# Nanobody design against a Phytophthora RNase H-like domain

The target is the reverse transcriptase RNase H-like domain-containing protein from Phytophthora fragariae.

Target sequence: MLPDTSRPFHVVSDASDFAIGCALMQFDAEGRERVVSYQSRQMKPAEKNYPVHDKELLAMRYALIKFRVYLLGEQTFAVYTDHASLRTAMKSPHLSQRMARWLSFFAEYNCVVHYKPGKN

Starting nanobody, numbered sequentially along the chain: QVQLQESGGGLVQAGGSLRLSCAASGGTISTYIMAWFRQAPGKAREFAAGINRDGSSTDYEDSVKGRFTISRDNAKNTMYLQMNSLKPEDTAVYYCAAARMVDNPEEHTIRFQVYWGKGTQVTVSS

Predicted starting complex, target first:
Amino acid sequence: MLPDTSRPFHVVSDASDFAIGCALMQFDAEGRERVVSYQSRQMKPAEKNYPVHDKELLAMRYALIKFRVYLLGEQTFAVYTDHASLRTAMKSPHLSQRMARWLSFFAEYNCVVHYKPGKN
Amino acid sequence: QVQLQESGGGLVQAGGSLRLSCAASGGTISTYIMAWFRQAPGKAREFAAGINRDGSSTDYEDSVKGRFTISRDNAKNTMYLQMNSLKPEDTAVYYCAAARMVDNPEEHTIRFQVYWGKGTQVTVSS
Repeated sequence: MLPDTSRPFHVVSDASDFAIGCALMQFDAEGRERVVSYQSRQMKPAEKNYPVHDKELLAMRYALIKFRVYLLGEQTFAVYTDHASLRTAMKSPHLSQRMARWLSFFAEYNCVVHYKPGKN
Repeated sequence: QVQLQESGGGLVQAGGSLRLSCAASGGTISTYIMAWFRQAPGKAREFAAGINRDGSSTDYEDSVKGRFTISRDNAKNTMYLQMNSLKPEDTAVYYCAAARMVDNPEEHTIRFQVYWGKGTQVTVSS
């Protein structure tokens, strides 16, 4: 699908024990989500031992790298993920350490992370 | 809102030591993770050291591990970097940074807040 630069983009990111993935998305004229591009890779050996919330941050970072040409700028864009673990991880020392390493990268983007309440 | 000011940089001979300070104003640092980054001439800004909100956990870039020690004193609203056994390749502008994630539970959103200091020059002569 060709991107429509006149319409906003959003990102869906996801992590599992073995892989991370992301999709660049737009809504079509009928309000249906359409995939513009998707990317995935296997977890590296060291990454497989990350807590779940660090794997979610890794997937978000991966998405921002892969879709940089569409996302870099001053306009706010949305990132959607299942963040029950991310809200819990905001209290965790491990999240703080990963965030410290990636501070300069995340600071380049104007994003809002949307999470689902609980497991609904 | 949080403003960060580095101090303690300067010229030092190889093998010497410096202690950098990052003083915060306009807000407390107690809810932020803190870090030092450095930027050598012609290179990208790179992570050097990081510390969690209460100081209980630290992390270091491999080339500084064992030589640099990051610490924080939340009561004084200040973060520090003790740099020992300095090498010419440690020459850079050193920046302090503060970051947190801000949850808006009514909207189910998280935003990243990141603040940077203006930097302090460290020059290590051979």

Every structure and binding outcome described here is computed rather than measured.

## 1. R111I

R111, in the binder's CDR3, rests against target V112. Replacing it with isoleucine is predicted to be unfavorable for binding, so the starting design remains the baseline. I111 still touches V112, and the contacts do not explain the loss.

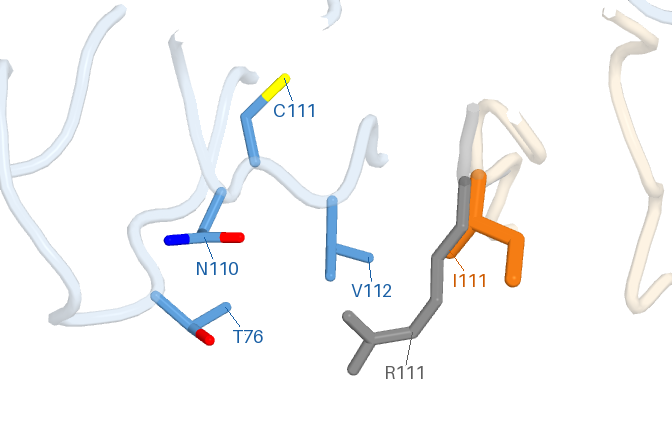
R111I near target V112, with the old side chain in gray, the new one in orange and target residues in blue. In every panel, a dashed line is a polar contact in that particular model; the discussion ignores those that don't recur across predictions.

## 2. T31D, I33L, E107R, V114F

Binder I33 in CDR1 touches target M99, A100 and L103, and V114 in CDR3 touches target A107. Binder T31 and E107 have no stable partners. The predicted binding verdict on these four replacements is an improvement, and the candidate becomes the baseline.

L33 adds target L95, and F114 spans target L103, F106 and A107, while D31 and R107 remain without stable contacts. Broader hydrophobic coverage probably helps, though no single replacement can be credited.

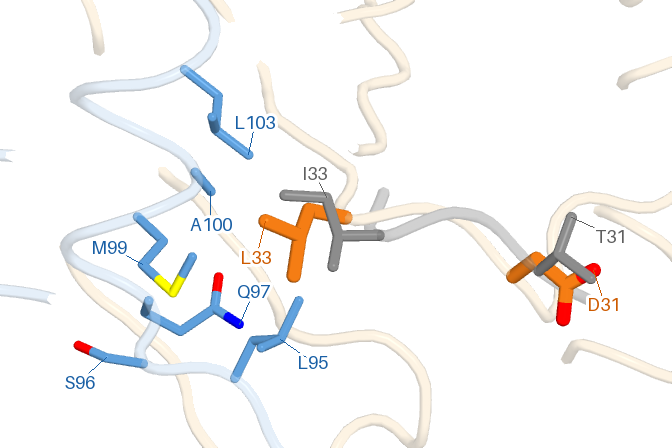
I33L and T31D, with target L95, M99, A100 and L103.

## 3. M101L, H108G, I110S, R111V

In CDR3, M101 touches target M90 and M99, and R111 touches target V112. H108 and I110 make backbone hydrogen bonds to target Y115 and V113 respectively, and I110 also nestles among target L86, R87, M90 and Y115. This variant's predicted engagement with the target remains steady, and the baseline is kept.

G108 loses its bond, but S110 keeps the backbone pairing and adds a hydrogen bond to target H83. L101 covers target L86, R87 and M90, and V111 stays on target V112. Gains may offset losses.

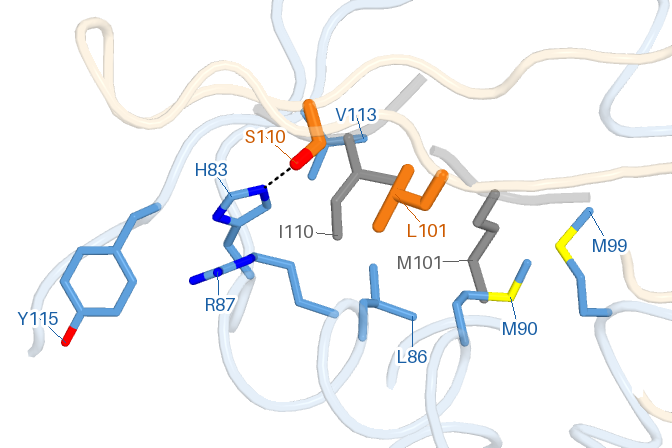
I110S and M101L, with target H83, L86, R87 and M90.

## 4. L33R, N52Q, I110T, F112Y

Binder L33 lies on target L95, M99, A100 and L103, while N52 in CDR2 grazes target H94 and L95. I110 covers the patch around target L86, and F112 meets target L57, C111 and V113. Swap in all four and the nanobody is predicted to end up a far weaker binder, so the baseline stands.

No reliable pose emerges, leaving the new contacts unknown. Adding polarity at three hydrophobic contact positions is a plausible cause.

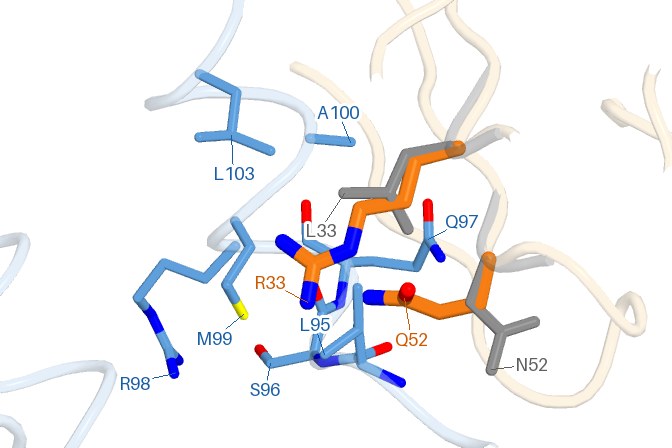
L33R and N52Q laid onto the earlier design's pose, with target L95, M99, A100 and L103.

## 5. L33R

This candidate changes only binder L33, the leucine on target L95, M99, A100 and L103. The L33R variant is predicted to bind less avidly than the baseline and is dropped.

R33 keeps L95 and hydrogen-bonds to the backbone of target A89, M90 and S92. However, the pose shifts, and binder D59 loses its salt bridge to target R101. A long, charged side chain seems to suit this nonpolar patch poorly, even when it finds new bonds nearby.

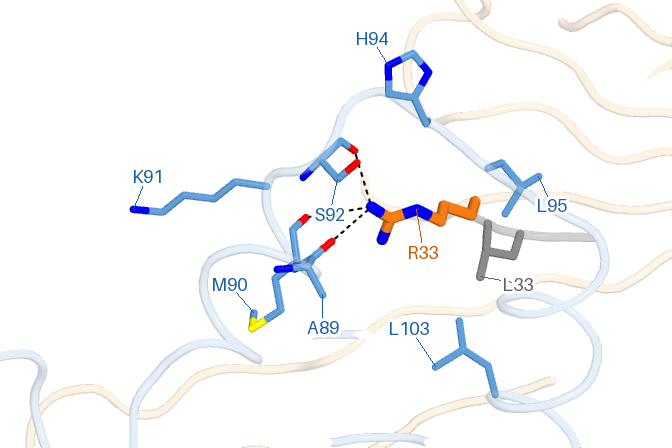
L33R, with target A89, M90, S92 and L95.

## 6. F112Y

Binder F112 in CDR3 sits against target L57, C111 and V113. F112Y is predicted to be strongly unfavorable for binding, and phenylalanine stays.

Y112 touches target F106 instead of those three residues. Tyrosine adds only a hydroxyl, which suggests that this hydrophobic site lacks either room or a hydrogen-bond partner for it.

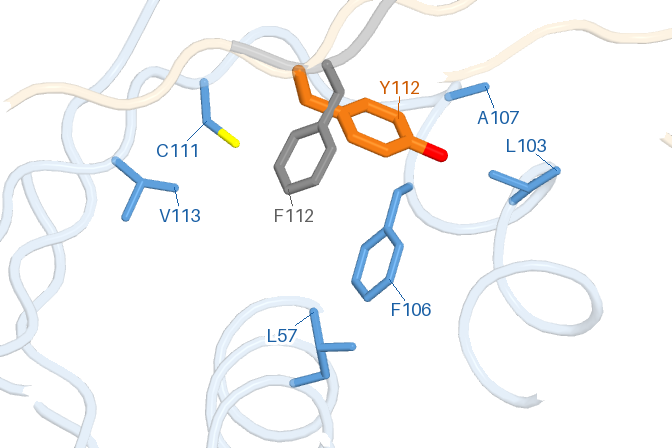
F112Y, with target L57, F106, C111 and V113.

## 7. R53L, S56N, D59Q, P105G

In CDR2, R53 hydrogen-bonds to the backbone of target S92, and D59 touches target Q97 and pairs with target R101. Binder S56 and P105 only brush target H94 and Y115 respectively. The computed verdict is that binding worsens, leaving the baseline unchanged.

Q59 retains Q97 but cannot form the salt bridge, and the other three make no stable contact. Binder Y60 also loses its backbone bond to R101. These lost polar links may together explain the decline.

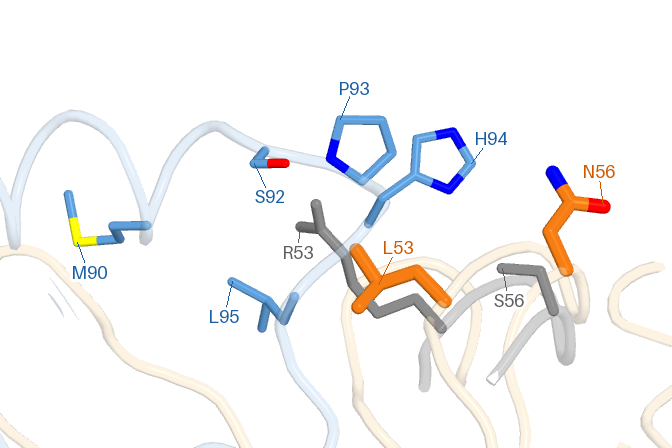
R53L and S56N, with target S92, P93 and H94.

## 8. F114M

Binder F114 covers target L103, F106 and A107. The F114M variant's predicted engagement with the target fades, so F114 is retained.

M114 reaches target S104 and A107 but leaves L103 and F106. A flexible methionine probably covers this helix face less well than a broad aromatic ring.

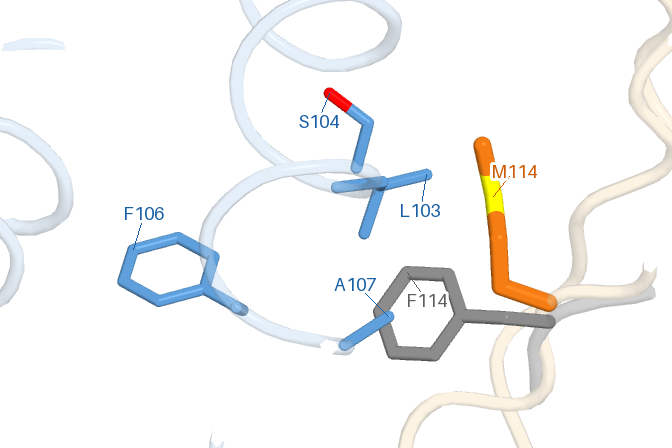
F114M, with target L103, S104, F106 and A107.

## 9. L33F, R53H, R111T, F114L

Binder L33 and F114 cover hydrophobic target residues between L95 and A107. R53 bonds to the backbone of target S92, and R111 touches target V112. With these replacements the nanobody is modelled as a much weaker binder, and none is kept.

F33 touches only target S96 and A100, and H53 merely grazes target M90. T111 stays on V112, while L114, like methionine, misses target L103 and F106. Poorer packing at two sites and a lost hydrogen bond may all contribute.

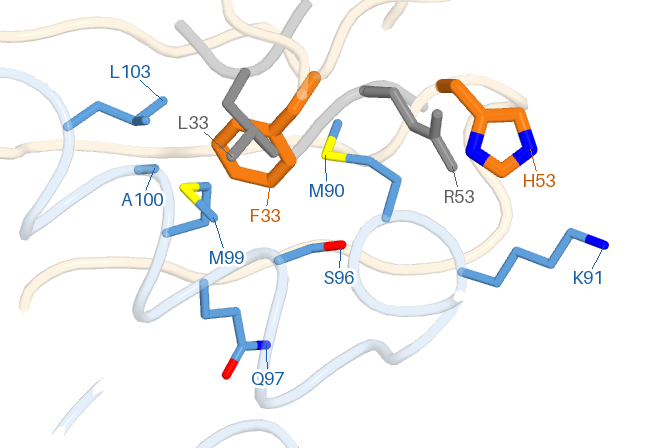
L33F and R53H, with target M90, S96, A100 and L103.

## 10. G50N, N52K, D59V, P105L

Binder G50 has no stable contact, N52 brushes target H94 and L95, and P105 brushes target Y115. D59 holds the salt bridge to target R101. This variant is expected to bind far less avidly than the baseline and is set aside.

K52 bonds to the backbone of target S92 and P93, L105 meets target R87, and N50 grazes target A100. Yet both the salt bridge and binder Y60's bond to R101 disappear, which may outweigh the additions.

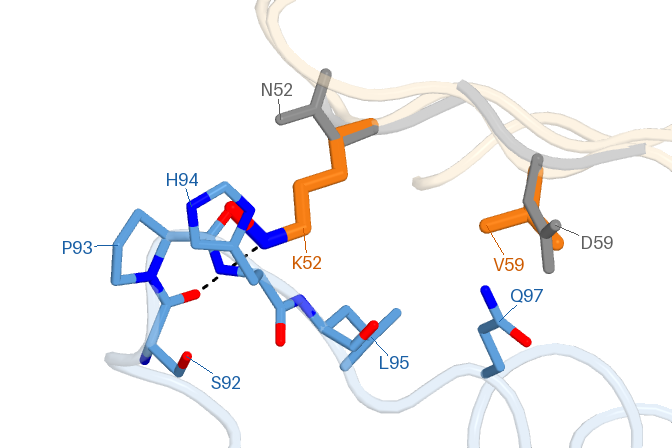
N52K and D59V, with the old binder laid onto the new pose beside target S92, P93 and Q97.

## 11. I51F

Binder I51 in CDR2 has no lasting contact with the target. I51F is computed to be unfavorable for binding, and the baseline holds.

F51 has no partner either, but binder Y60 and E61 lose their links to target R101. The larger ring may act indirectly by disturbing the surrounding binder structure.

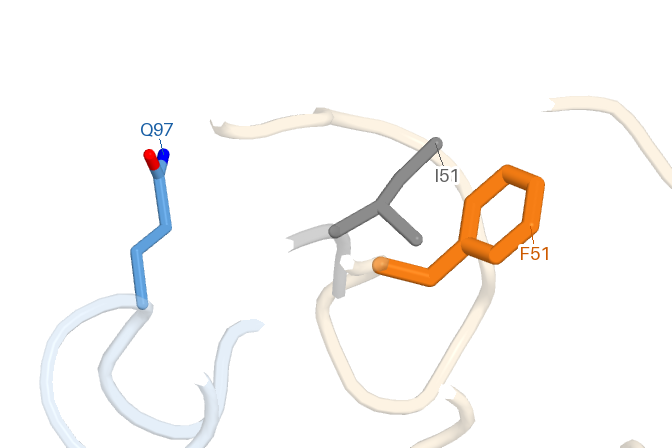
I51F, with target Q97.

## 12. A99F

Binder A99 in CDR3 touches target L103. The verdict on A99F is improved predicted binding, making this the new baseline.

F99 keeps L103 and adds target M99, while binder L33 gives up both. The ring probably fills space against the helix that alanine leaves open.

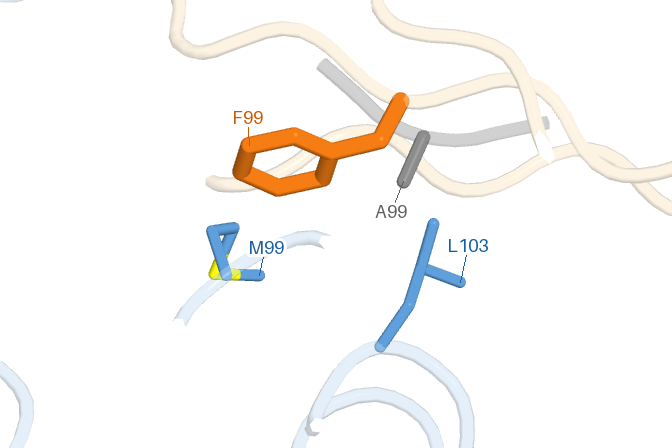
A99F, with target M99 and L103.

## 13. D54L

Binder D54 in CDR2 only skims target P93. The D54L variant's predicted engagement with the target intensifies, and the replacement joins the baseline.

L54 settles against P93, while binder N52 loses its packing there. Proline's nonpolar ring is likely a better partner for leucine than for a carboxylate.

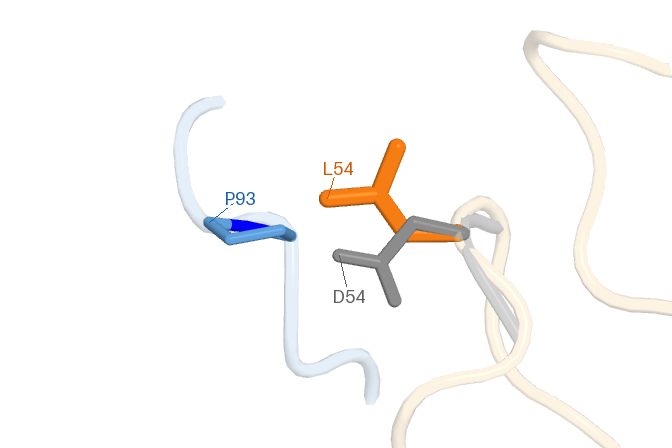
D54L, with target P93.

## 14. L54V, S57K, D59N, H108Y

Binder L54 rests on target P93, S57 grazes target H94 and Q97, and D59 pairs with target R101. H108 bonds to the backbone of target Y115 and touches target P117. Swap in these four and predicted binding ends up far weaker, so the baseline is unchanged.

V54 scarcely reaches P93 and N59 loses the salt bridge, whereas K57 and Y108 keep their predecessors' contacts. The first two are the likelier causes, though neither is tested alone.

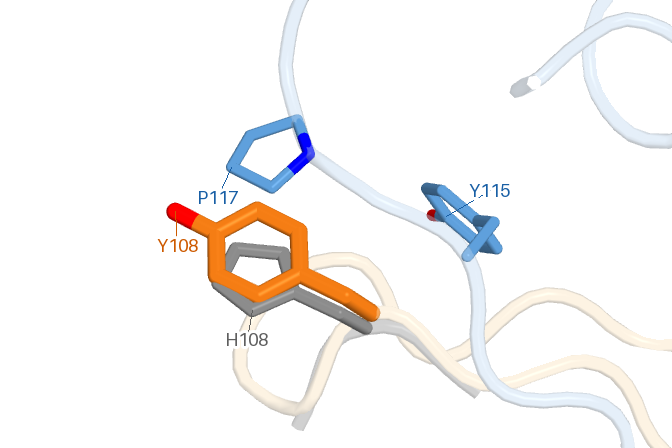
H108Y, with target Y115 and P117.

## 15. L33I, R53W, P105S, T109I

Binder L33 now touches target L95 and A100, and R53 bonds to the backbone of target S92. P105 grazes target R87 and Y115, and T109 lies on target V112 and H114. The variant is predicted to bind much less avidly than the baseline and is not adopted.

I33 contacts target M90 instead, W53 loses the hydrogen bond, I109 keeps only H114, and S105 just brushes Y115. Several small losses may add up.

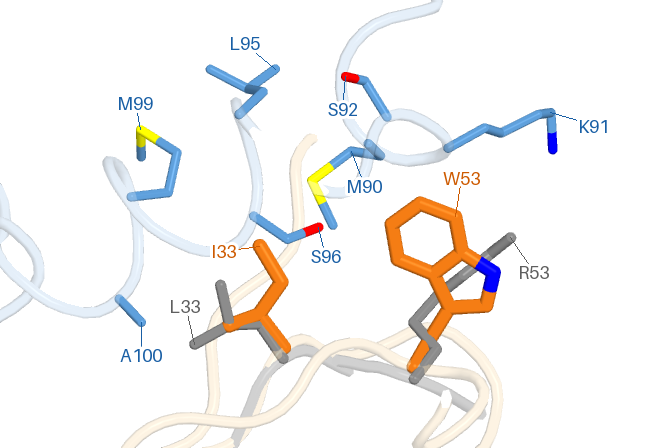
L33I and R53W, with target M90, S92, L95 and A100.

## What the target wants from a binder

The best design is candidate 13, which carries T31D, I33L, D54L, A99F, E107R and V114F and is predicted to bind far better than the start.

Final sequence: QVQLQESGGGLVQAGGSLRLSCAASGGTISDYLMAWFRQAPGKAREFAAGINRLGSSTDYEDSVKGRFTISRDNAKNTMYLQMNSLKPEDTAVYYCAAFRMVDNPERHTIRFQFYWGKGTQVTVSS

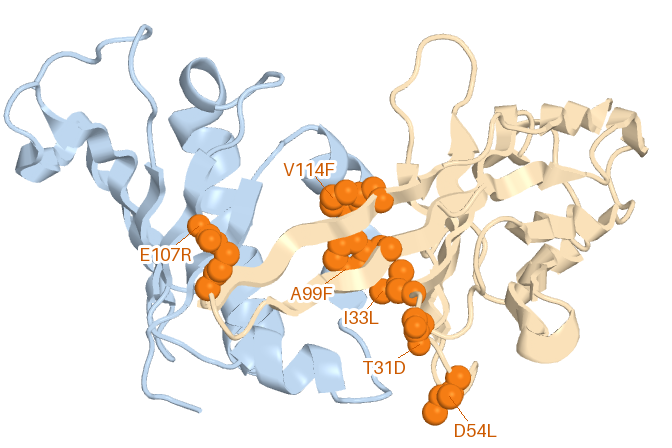
The final complex, with the target in pale blue, the binder in pale orange and side chains that differ from the start as orange spheres.

The predictions favor hydrophobic coverage of the target helix face formed by M99, A100, L103, F106 and A107. Phenylalanines at binder positions 99, 112 and 114 supply it, supported by L33 and framework F37, F47 and W116. Leucine at binder 54 extends the packing to target P93.

Polar contacts complete the modelled interface. Binder D59, Y60 and E61 engage target R101, and binder D103 pairs with target R87. Binder N52 and R53 bond to the target's loop backbone, while binder H108 and I110 pair with the strand at target Y115 and V113. Keeping an acid at 59 and arginine at 53 looks prudent, although both are only replaced alongside other residues.

The predictions argue against arginine at binder 33, tyrosine at 112, methionine at 114, isoleucine at 111 and phenylalanine at 51. They favor adding nonpolar bulk where it reaches nonpolar target surface while leaving the salt bridges and backbone pairing intact.